The target is a putative acetyltransferase from Hyphomicrobiales: MSKVNIERARSADGAGIATIYLTATAKLGFLPRRHNAADMWHHFSTMPTQQETWVAKHNGRIAAFLAISAGRPNWIDHLYVHPSAQNKNLGALLLDQAKISAPHGFQLWTFRQNRGAQRFYRRHGLTIAERTDGRRNEEHLADLRYVWRPTKGL

The starting binder is a nanobody, numbered sequentially along its chain: QVQLQESGGGLVQPGGSLRLSCAASGDTSNIQVVGWYRQAPGHQRELVAVKESDGSTYYTESVKGRFTISRDNARKMVYLQMNSLKPEDTAVYYCNAVKLVREDDIITVAQYWGQGTQVTVSS

A model of the two together, with the target as the first chain:
Amino acid sequence: MSKVNIERARSADGAGIATIYLTATAKLGFLPRRHNAADMWHHFSTMPTQQETWVAKHNGRIAAFLAISAGRPNWIDHLYVHPSAQNKNLGALLLDQAKISAPHGFQLWTFRQNRGAQRFYRRHGLTIAERTDGRRNEEHLADLRYVWRPTKGL
Amino acid sequence: QVQLQESGGGLVQPGGSLRLSCAASGDTSNIQVVGWYRQAPGHQRELVAVKESDGSTYYTESVKGRFTISRDNARKMVYLQMNSLKPEDTAVYYCNAVKLVREDDIITVAQYWGQGTQVTVSS
Repeated sequence: MSKVNIERARSADGAGIATIYLTATAKLGFLPRRHNAADMWHHFSTMPTQQETWVAKHNGRIAAFLAISAGRPNWIDHLYVHPSAQNKNLGALLLDQAKISAPHGFQLWTFRQNRGAQRFYRRHGLTIAERTDGRRNEEHLADLRYVWRPTKGL
Repeated sequence: QVQLQESGGGLVQPGGSLRLSCAASGDTSNIQVVGWYRQAPGHQRELVAVKESDGSTYYTESVKGRFTISRDNARKMVYLQMNSLKPEDTAVYYCNAVKLVREDDIITVAQYWGQGTQVTVSS
């Protein structure tokens, strides 16, 4: 029986994280190829030392990652799952970790054309807070800001 | 499994040069990325240079223009040419390989490391 563990990423995980990003985004046909390999490697190789980063490991190997940064509420800057692992609930496990790490709420951007991500976020309790035409983002693609807030107790 | 063995470290003066070598063996199919990391005492391992299978390269800012990563696929070798060495480059240098592994219909990322080779830059 396969085992999935959610672990805090270390600096040595950087190449693995970057490889997940590359393979996951290759399946997204709507994304322009604006970033070169050097910028991508710099960003993802240093990410575990720059911000709170979590990896989902399947039998000890990285299959998905999530990155969180400061904000009001906190930002999820990245959540990527290798396409072959999407039916293993890894994204949901990483979102559960984000709810632990940011118990008062979090927010994220996703492109309007990424309908799979939108369905996933809605299914896990996020709602749209903002829509843009994308003129101000780097990709110039319309995007949506999703927000998660804990359910208020009484 | 992939085995990596580094060589070429040593003691050099500031401004000197070294060439690190990394021999890969075992199942080297589907290696997507090779690279070099370094670790100074009391610090986490940091990425120094990367070469992807398509030939694309990355260098951390502090080594750009001084270090060159190269790969010889026929000999299964990875190299790091280090020029204009500074005391700040003193560290153990590790060869790294990143491989896609299919297991249980899931593709995951495996990382492999060598034992490290010491580079010391001092007068």

All structures here are computed, so every effect on binding is a prediction rather than a measurement.

## Round 1: CDR3

The sequence containing p.Asp105Glu + p.Ile107Phe + p.Val109Ile is predicted to bind more loosely than the starting design, which remains the incumbent. Originally, binder Val109 nestles against target Gly16, Thr19 and Ile20 and forms a backbone hydrogen bond with Ile62. Binder Ile107 meets target His82 and Ser84, while Asp105 only grazes Ser84. All three replacements are larger, so crowding is plausible, but the variant has no reliable placement to inspect.

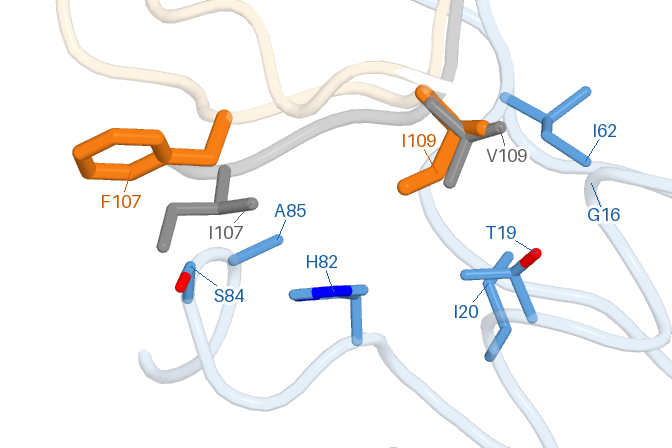
p.Val109Ile and p.Ile107Phe near target Gly16, Thr19, Ile20, Ile62, His82 and Ser84, with old side chains gray, new ones orange and target residues blue. Only one of the repeated predictions is pictured each time, with dashes for its possible hydrogen bonds; some don't hold up in repeat predictions, and the text doesn't count them.

## Round 2: CDR1 and CDR3

For p.Gln32Val + p.Val98Tyr + p.Ala110His, the computed outcome is strongly positive for binding, making this the incumbent. In CDR1, Val32 reaches target Thr23, where glutamine had no stable partner. In CDR3, position 98 trades target Thr19 for Ala15, and His110 leans against and hydrogen-bonds to target Arg61, which alanine scarcely reached.

Elsewhere, binder Glu52, Leu100 and Arg102 gain contacts with target Leu22, Thr23 and Ser84 respectively, while binder Glu103 loses its salt bridge to Arg61. Broader nonpolar contact may explain the gain, though no substitution can take sole credit.

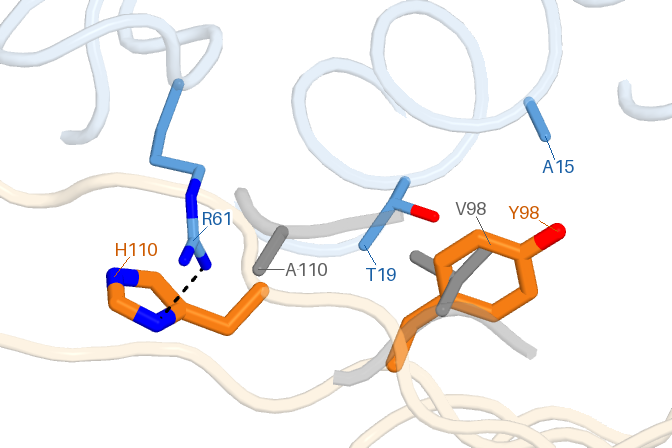
p.Val98Tyr and p.Ala110His with target Ala15, Thr19 and Arg61.

## Round 3: All three loops

In the computational screen, p.Val33Phe + p.Tyr58Leu + p.Ile106Arg is predicted to weaken binding greatly, and no dependable complex emerges. The incumbent's Val33 touches target Trp41, and its Tyr58, in CDR2, lies against Ala38, Trp41 and His42, hydrogen-bonding to the last. Leucine cannot make that bond, and phenylalanine may crowd Trp41. Arginine at binder position 106 also brings positive charge near target Lys88.

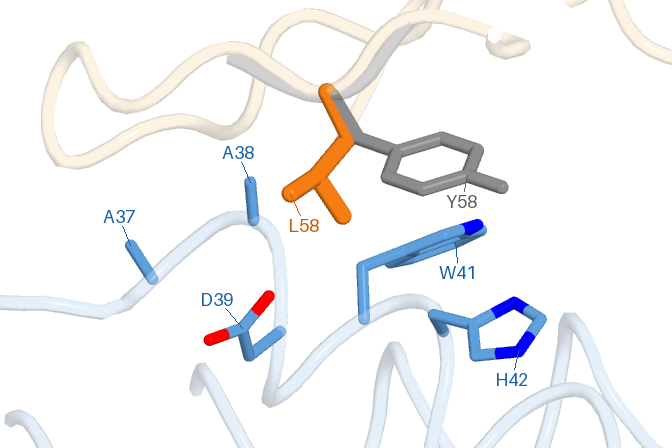
p.Tyr58Leu, overlaid on the earlier pose, near target Ala38, Trp41 and His42.

## Round 4: CDR2 and CDR3

The sequence containing p.Tyr58His + p.Leu100Gln + p.Thr108Arg is expected to bind far more loosely, with its position on the target unresolved. Histidine keeps a ring at binder position 58 but shortens its reach, and glutamine makes the contact with target Thr23 more polar. Binder Thr108 sits among target His58, Arg61, Ile62 and Ala63, where another arginine could be repelled.

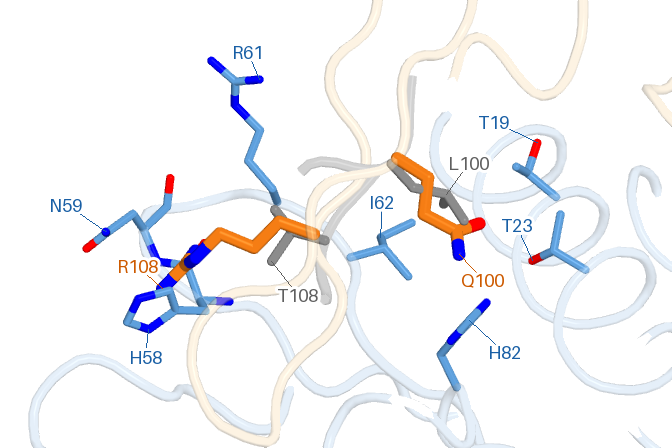
p.Thr108Arg and p.Leu100Gln, overlaid on the earlier pose, near target Thr23, His58, Arg61 and Ile62.

## Round 5: CDR3

For p.Tyr98Asp + p.Asp104Gln + p.Thr108Asp, the computed outcome is strongly negative for binding, without a credible docked arrangement. The binder gives up the ring covering target Ala15 and alters Asp104, a hydrogen-bond partner of target His58. Aspartate at 108 might seem to suit target Arg61, but partly burying a charge is costly, which could count against both this and the earlier arginine.

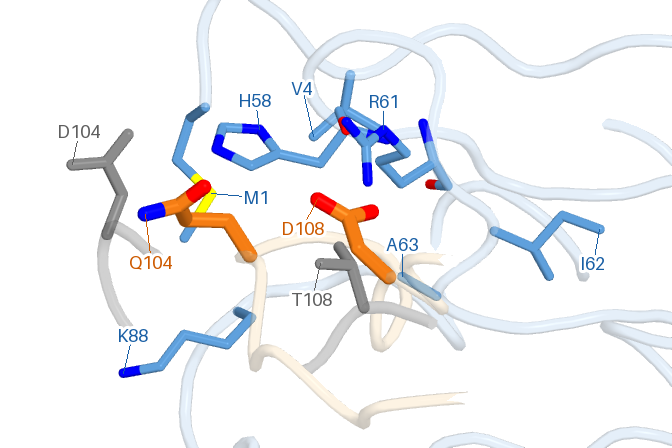
p.Thr108Asp and p.Asp104Gln, overlaid on the earlier pose, near target His58, Arg61, Ile62 and Ala63.

## Round 6: CDR2

The pair p.Ser56Asp + p.Tyr58Val is predicted to weaken binding sharply, again leaving placement uncertain. Binder Ser56 only brushes target Ala37, whereas Tyr58 supplies both a broad surface and a hydrogen bond to target His42. Valine offers neither, making it the likelier cause, although the added charge may contribute.

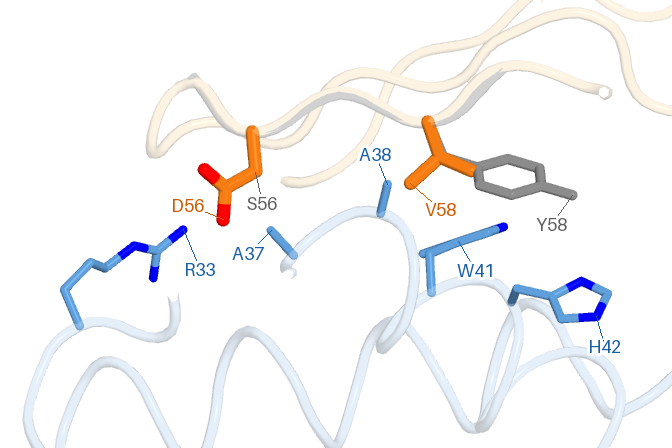
p.Tyr58Val and p.Ser56Asp, overlaid on the earlier pose, near target Ala37, Ala38, Trp41 and His42.

## Round 7: CDR2

The sequence containing p.Val50Gly + p.Asp54Gly is predicted to bind far more loosely, and it docks differently. Binder Val50 rests on target Trp41, a contact that disappears with glycine. Position 54 has no persistent partner before or after. Losing the valine's nonpolar surface probably matters, and two glycines could also loosen the loop.

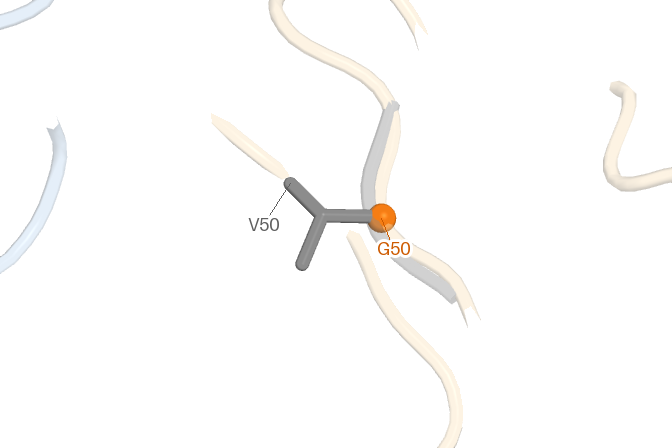
p.Val50Gly, with the old binder overlaid on the new pose and no target residue close enough to draw.

## Round 8: CDR2 and CDR3

For p.Glu52Asp + p.Tyr58Lys + p.Glu103Asp, the computed outcome is strongly negative for binding, with no trustworthy pose. Both acidic side chains shorten: binder Glu52 had touched target Leu22, and Glu103 had only skimmed His58 and Asn59. Flexible, charged lysine seems a poor replacement for the tyrosine ring against target Trp41 and His42.

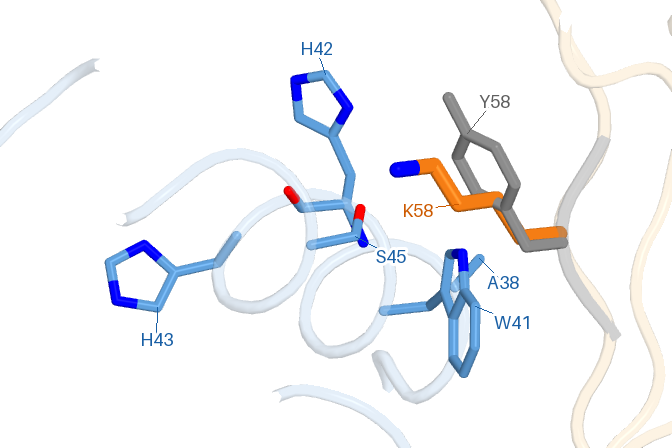
p.Tyr58Lys, overlaid on the earlier pose, near target Ala38, Trp41 and His42.

## Round 9: CDR2 and CDR3

In the screen, p.Glu52Leu + p.Gln111Asp is predicted to strengthen binding, and both substitutions enter the incumbent. Binder position 52 still meets target Leu22, now with a matching hydrophobic side chain. Asp111 forms a salt bridge with target Arg61, where glutamine had no lasting contact. These gains apparently outweigh losing binder His110's hydrogen bond to Arg61 and the contacts of Ile106 and Ile107 with target Lys88 and Ser84.

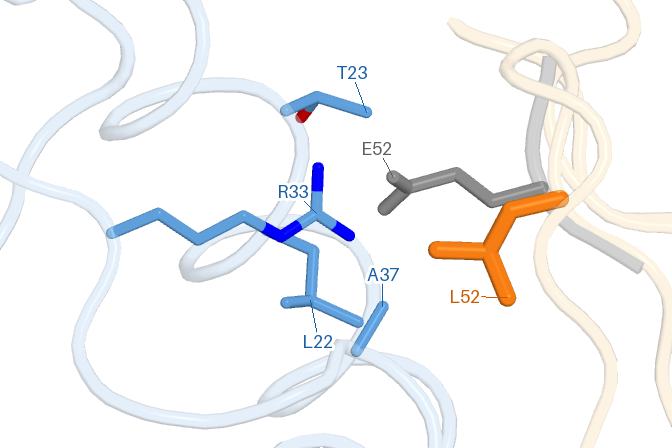
p.Glu52Leu with target Leu22, Thr23, Arg33 and Ala37.

## Round 10: CDR3

The sequence containing p.Tyr98Val + p.Arg102Glu is expected to bind more loosely. Binder position 98 returns from target Ala15 to Thr19, and Glu102 loses the hydrogen bond arginine made to the target's Ser84 backbone. Binder Leu52 gains contacts, but Val32 and Leu100 leave target Thr23, and Tyr58 leaves Trp41. The reverted and charge-reversed positions may therefore help seat neighboring loops.

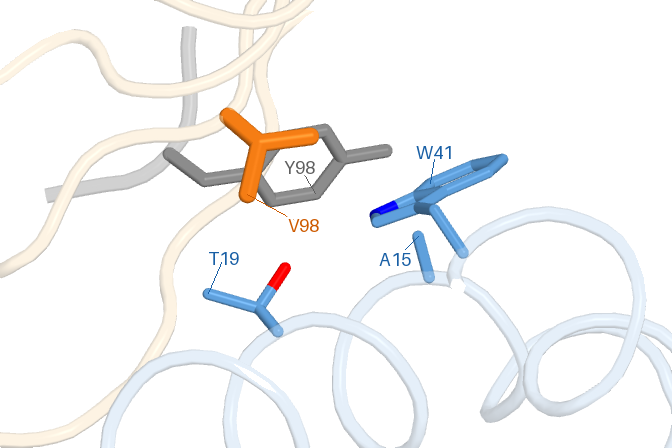
p.Tyr98Val with target Ala15, Thr19 and Trp41.

## Round 11: CDR2 and CDR3

For p.Val50Phe + p.Glu103Tyr + p.Ile107Trp, the computed outcome is strongly negative for binding. Binder Phe50 spreads from target Trp41 onto Ala38 and His42, while Tyr58 loses Ala38 and Trp41, suggesting that the rings compete for space. Binder Trp107 keeps target His82 and swaps Ala85 for Ser84, gaining a backbone hydrogen bond. Tyr103 touches target Asn59 without glutamate's hydrogen bond, and binder Asp104 loses its bond to His58. New contacts can come at the expense of existing ones.

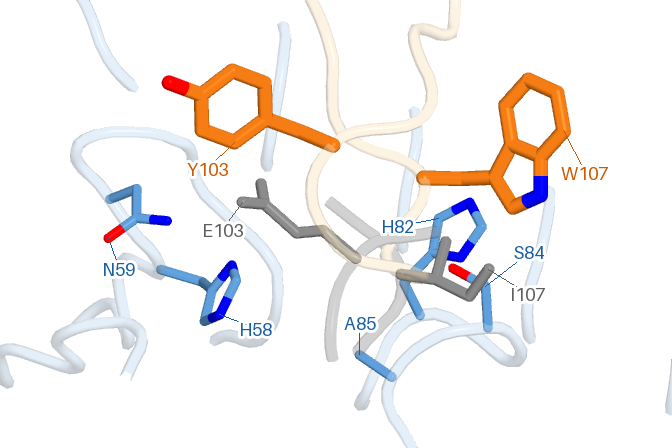
p.Ile107Trp and p.Glu103Tyr with target His58, Asn59, His82, Ser84 and Ala85.

## Round 12: CDR3

The combination p.Tyr98Val + p.Arg102Glu + p.Thr108Phe is predicted to weaken binding. This repeats round 10, including its losses at target Ser84, Thr23 and Trp41, with one addition. Binder Phe108 touches the same target residues as threonine: His58, Arg61, Ile62 and Ala63. The site seems to accommodate a large neutral ring, but the ring does not rescue the design.

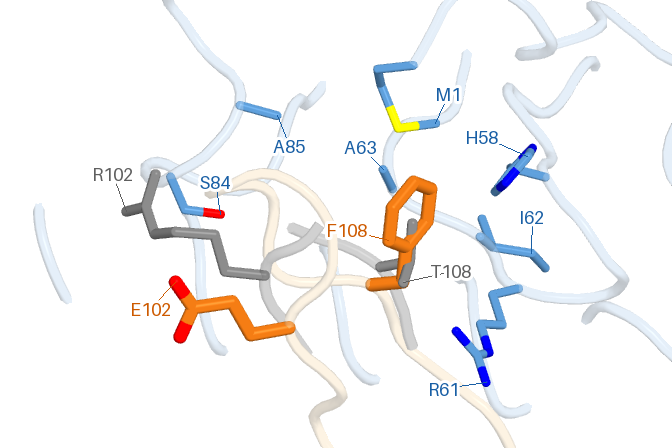
p.Thr108Phe and p.Arg102Glu with target His58, Arg61, Ile62, Ala63 and Ser84.

## Round 13: CDR3

The sequence containing p.Tyr98Arg + p.Asp104Asn is predicted to bind far more loosely. Neither new residue holds a stable contact, so the binder loses its ring against target Ala15 and its hydrogen bond from position 104 to target His58. The pose shifts, separating binder Val32 from Thr23 and breaking the salt bridge between Asp111 and Arg61. Either substitution could be responsible.

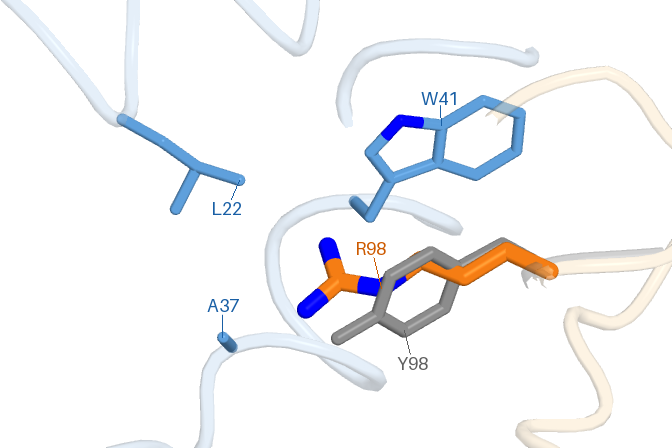
p.Tyr98Arg, with the old binder overlaid on the new pose, near target Leu22, Ala37 and Trp41.

## Round 14: CDR1 and CDR3

For p.Val33Pro + p.Asp105Ile, the computed outcome is strongly negative for binding, and docking is inconclusive. Binder Val33 contacts target Trp41, while Asp105 lies at the fringe near Ala85 and Asn87. Proline might distort the backbone, or isoleucine might dislike the exposed site; the contacts do not settle it.

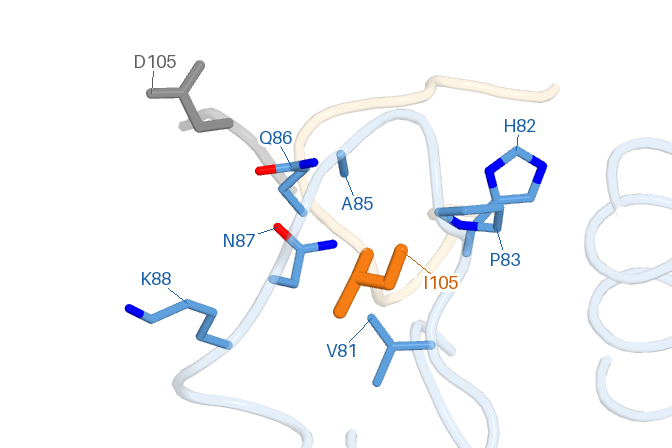
p.Asp105Ile, overlaid on the earlier pose, near target Ala85, Asn87 and Lys88.

## Round 15: All three loops

In the screen, p.Val33Ser + p.Leu52Pro + p.Ile107Pro is predicted to strengthen binding, and this becomes the incumbent. Binder Ser33 keeps target Trp41, and Pro107 keeps His82 and Ala85. Pro52 retains target Leu22 and adds Ala37 and Ala38, while nearby binder Asp54 gains a hydrogen bond to the Ala37 backbone. Binder Tyr58 loses Trp41, and Thr108 loses Ile62 and Ala63. Compact residues may let the loops settle closer, and prolines may stiffen them, but their contributions cannot be separated.

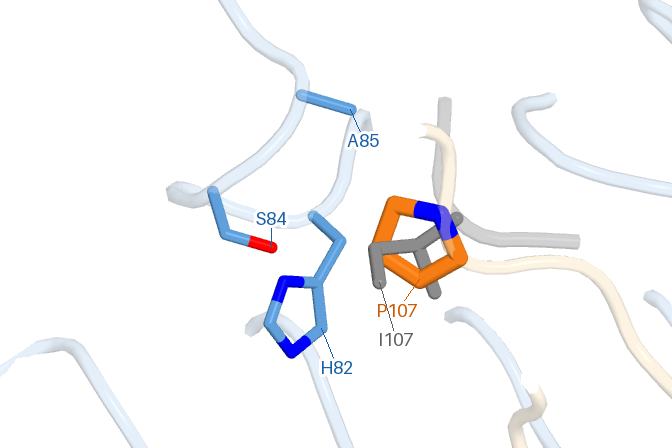
p.Ile107Pro with target His82, Ser84 and Ala85.

## What the target wants

The best design overall carries p.Gln32Val + p.Val33Ser + p.Glu52Pro + p.Val98Tyr + p.Ile107Pro + p.Ala110His + p.Gln111Asp. It has a confidently modelled interface and is predicted to bind far more tightly than the start: QVQLQESGGGLVQPGGSLRLSCAASGDTSNIVSVGWYRQAPGHQRELVAVKPSDGSTYYTESVKGRFTISRDNARKMVYLQMNSLKPEDTAVYYCNAYKLVREDDIPTVHDYWGQGTQVTVSS

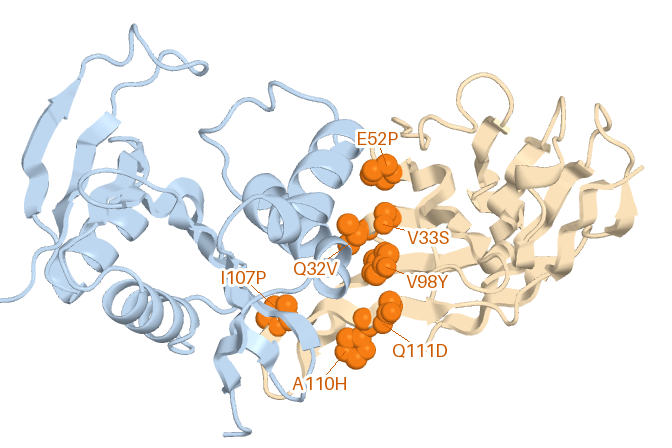
The final complex, with the target pale blue, the binder pale orange and side chains differing from the start as orange spheres.

Against the target's helices, the predictions favor nonpolar binder residues: Val32 and Leu100 at Thr23, proline or leucine at 52 beside Leu22, and Val50 on Trp41, with a small serine or valine at 33. They also favor binder Tyr58, hydrogen-bonded to target His42, and Tyr98, against Ala15 and Trp41.

Along CDR3, they favor Val109 pairing with the target's Ile62 backbone, a neutral residue at 108 and compact Pro107 beside target His82. Polar partners complete the interface: binder Asp104 for target His58, Arg102 for Ser84, and His110 and Asp111 for Arg61.

The predictions discourage replacing either tyrosine, charge at 108, glycine or phenylalanine at 50, phenylalanine or proline at 33, and aromatics at 107. Because these substitutions always arrive with others, each preference remains an inference.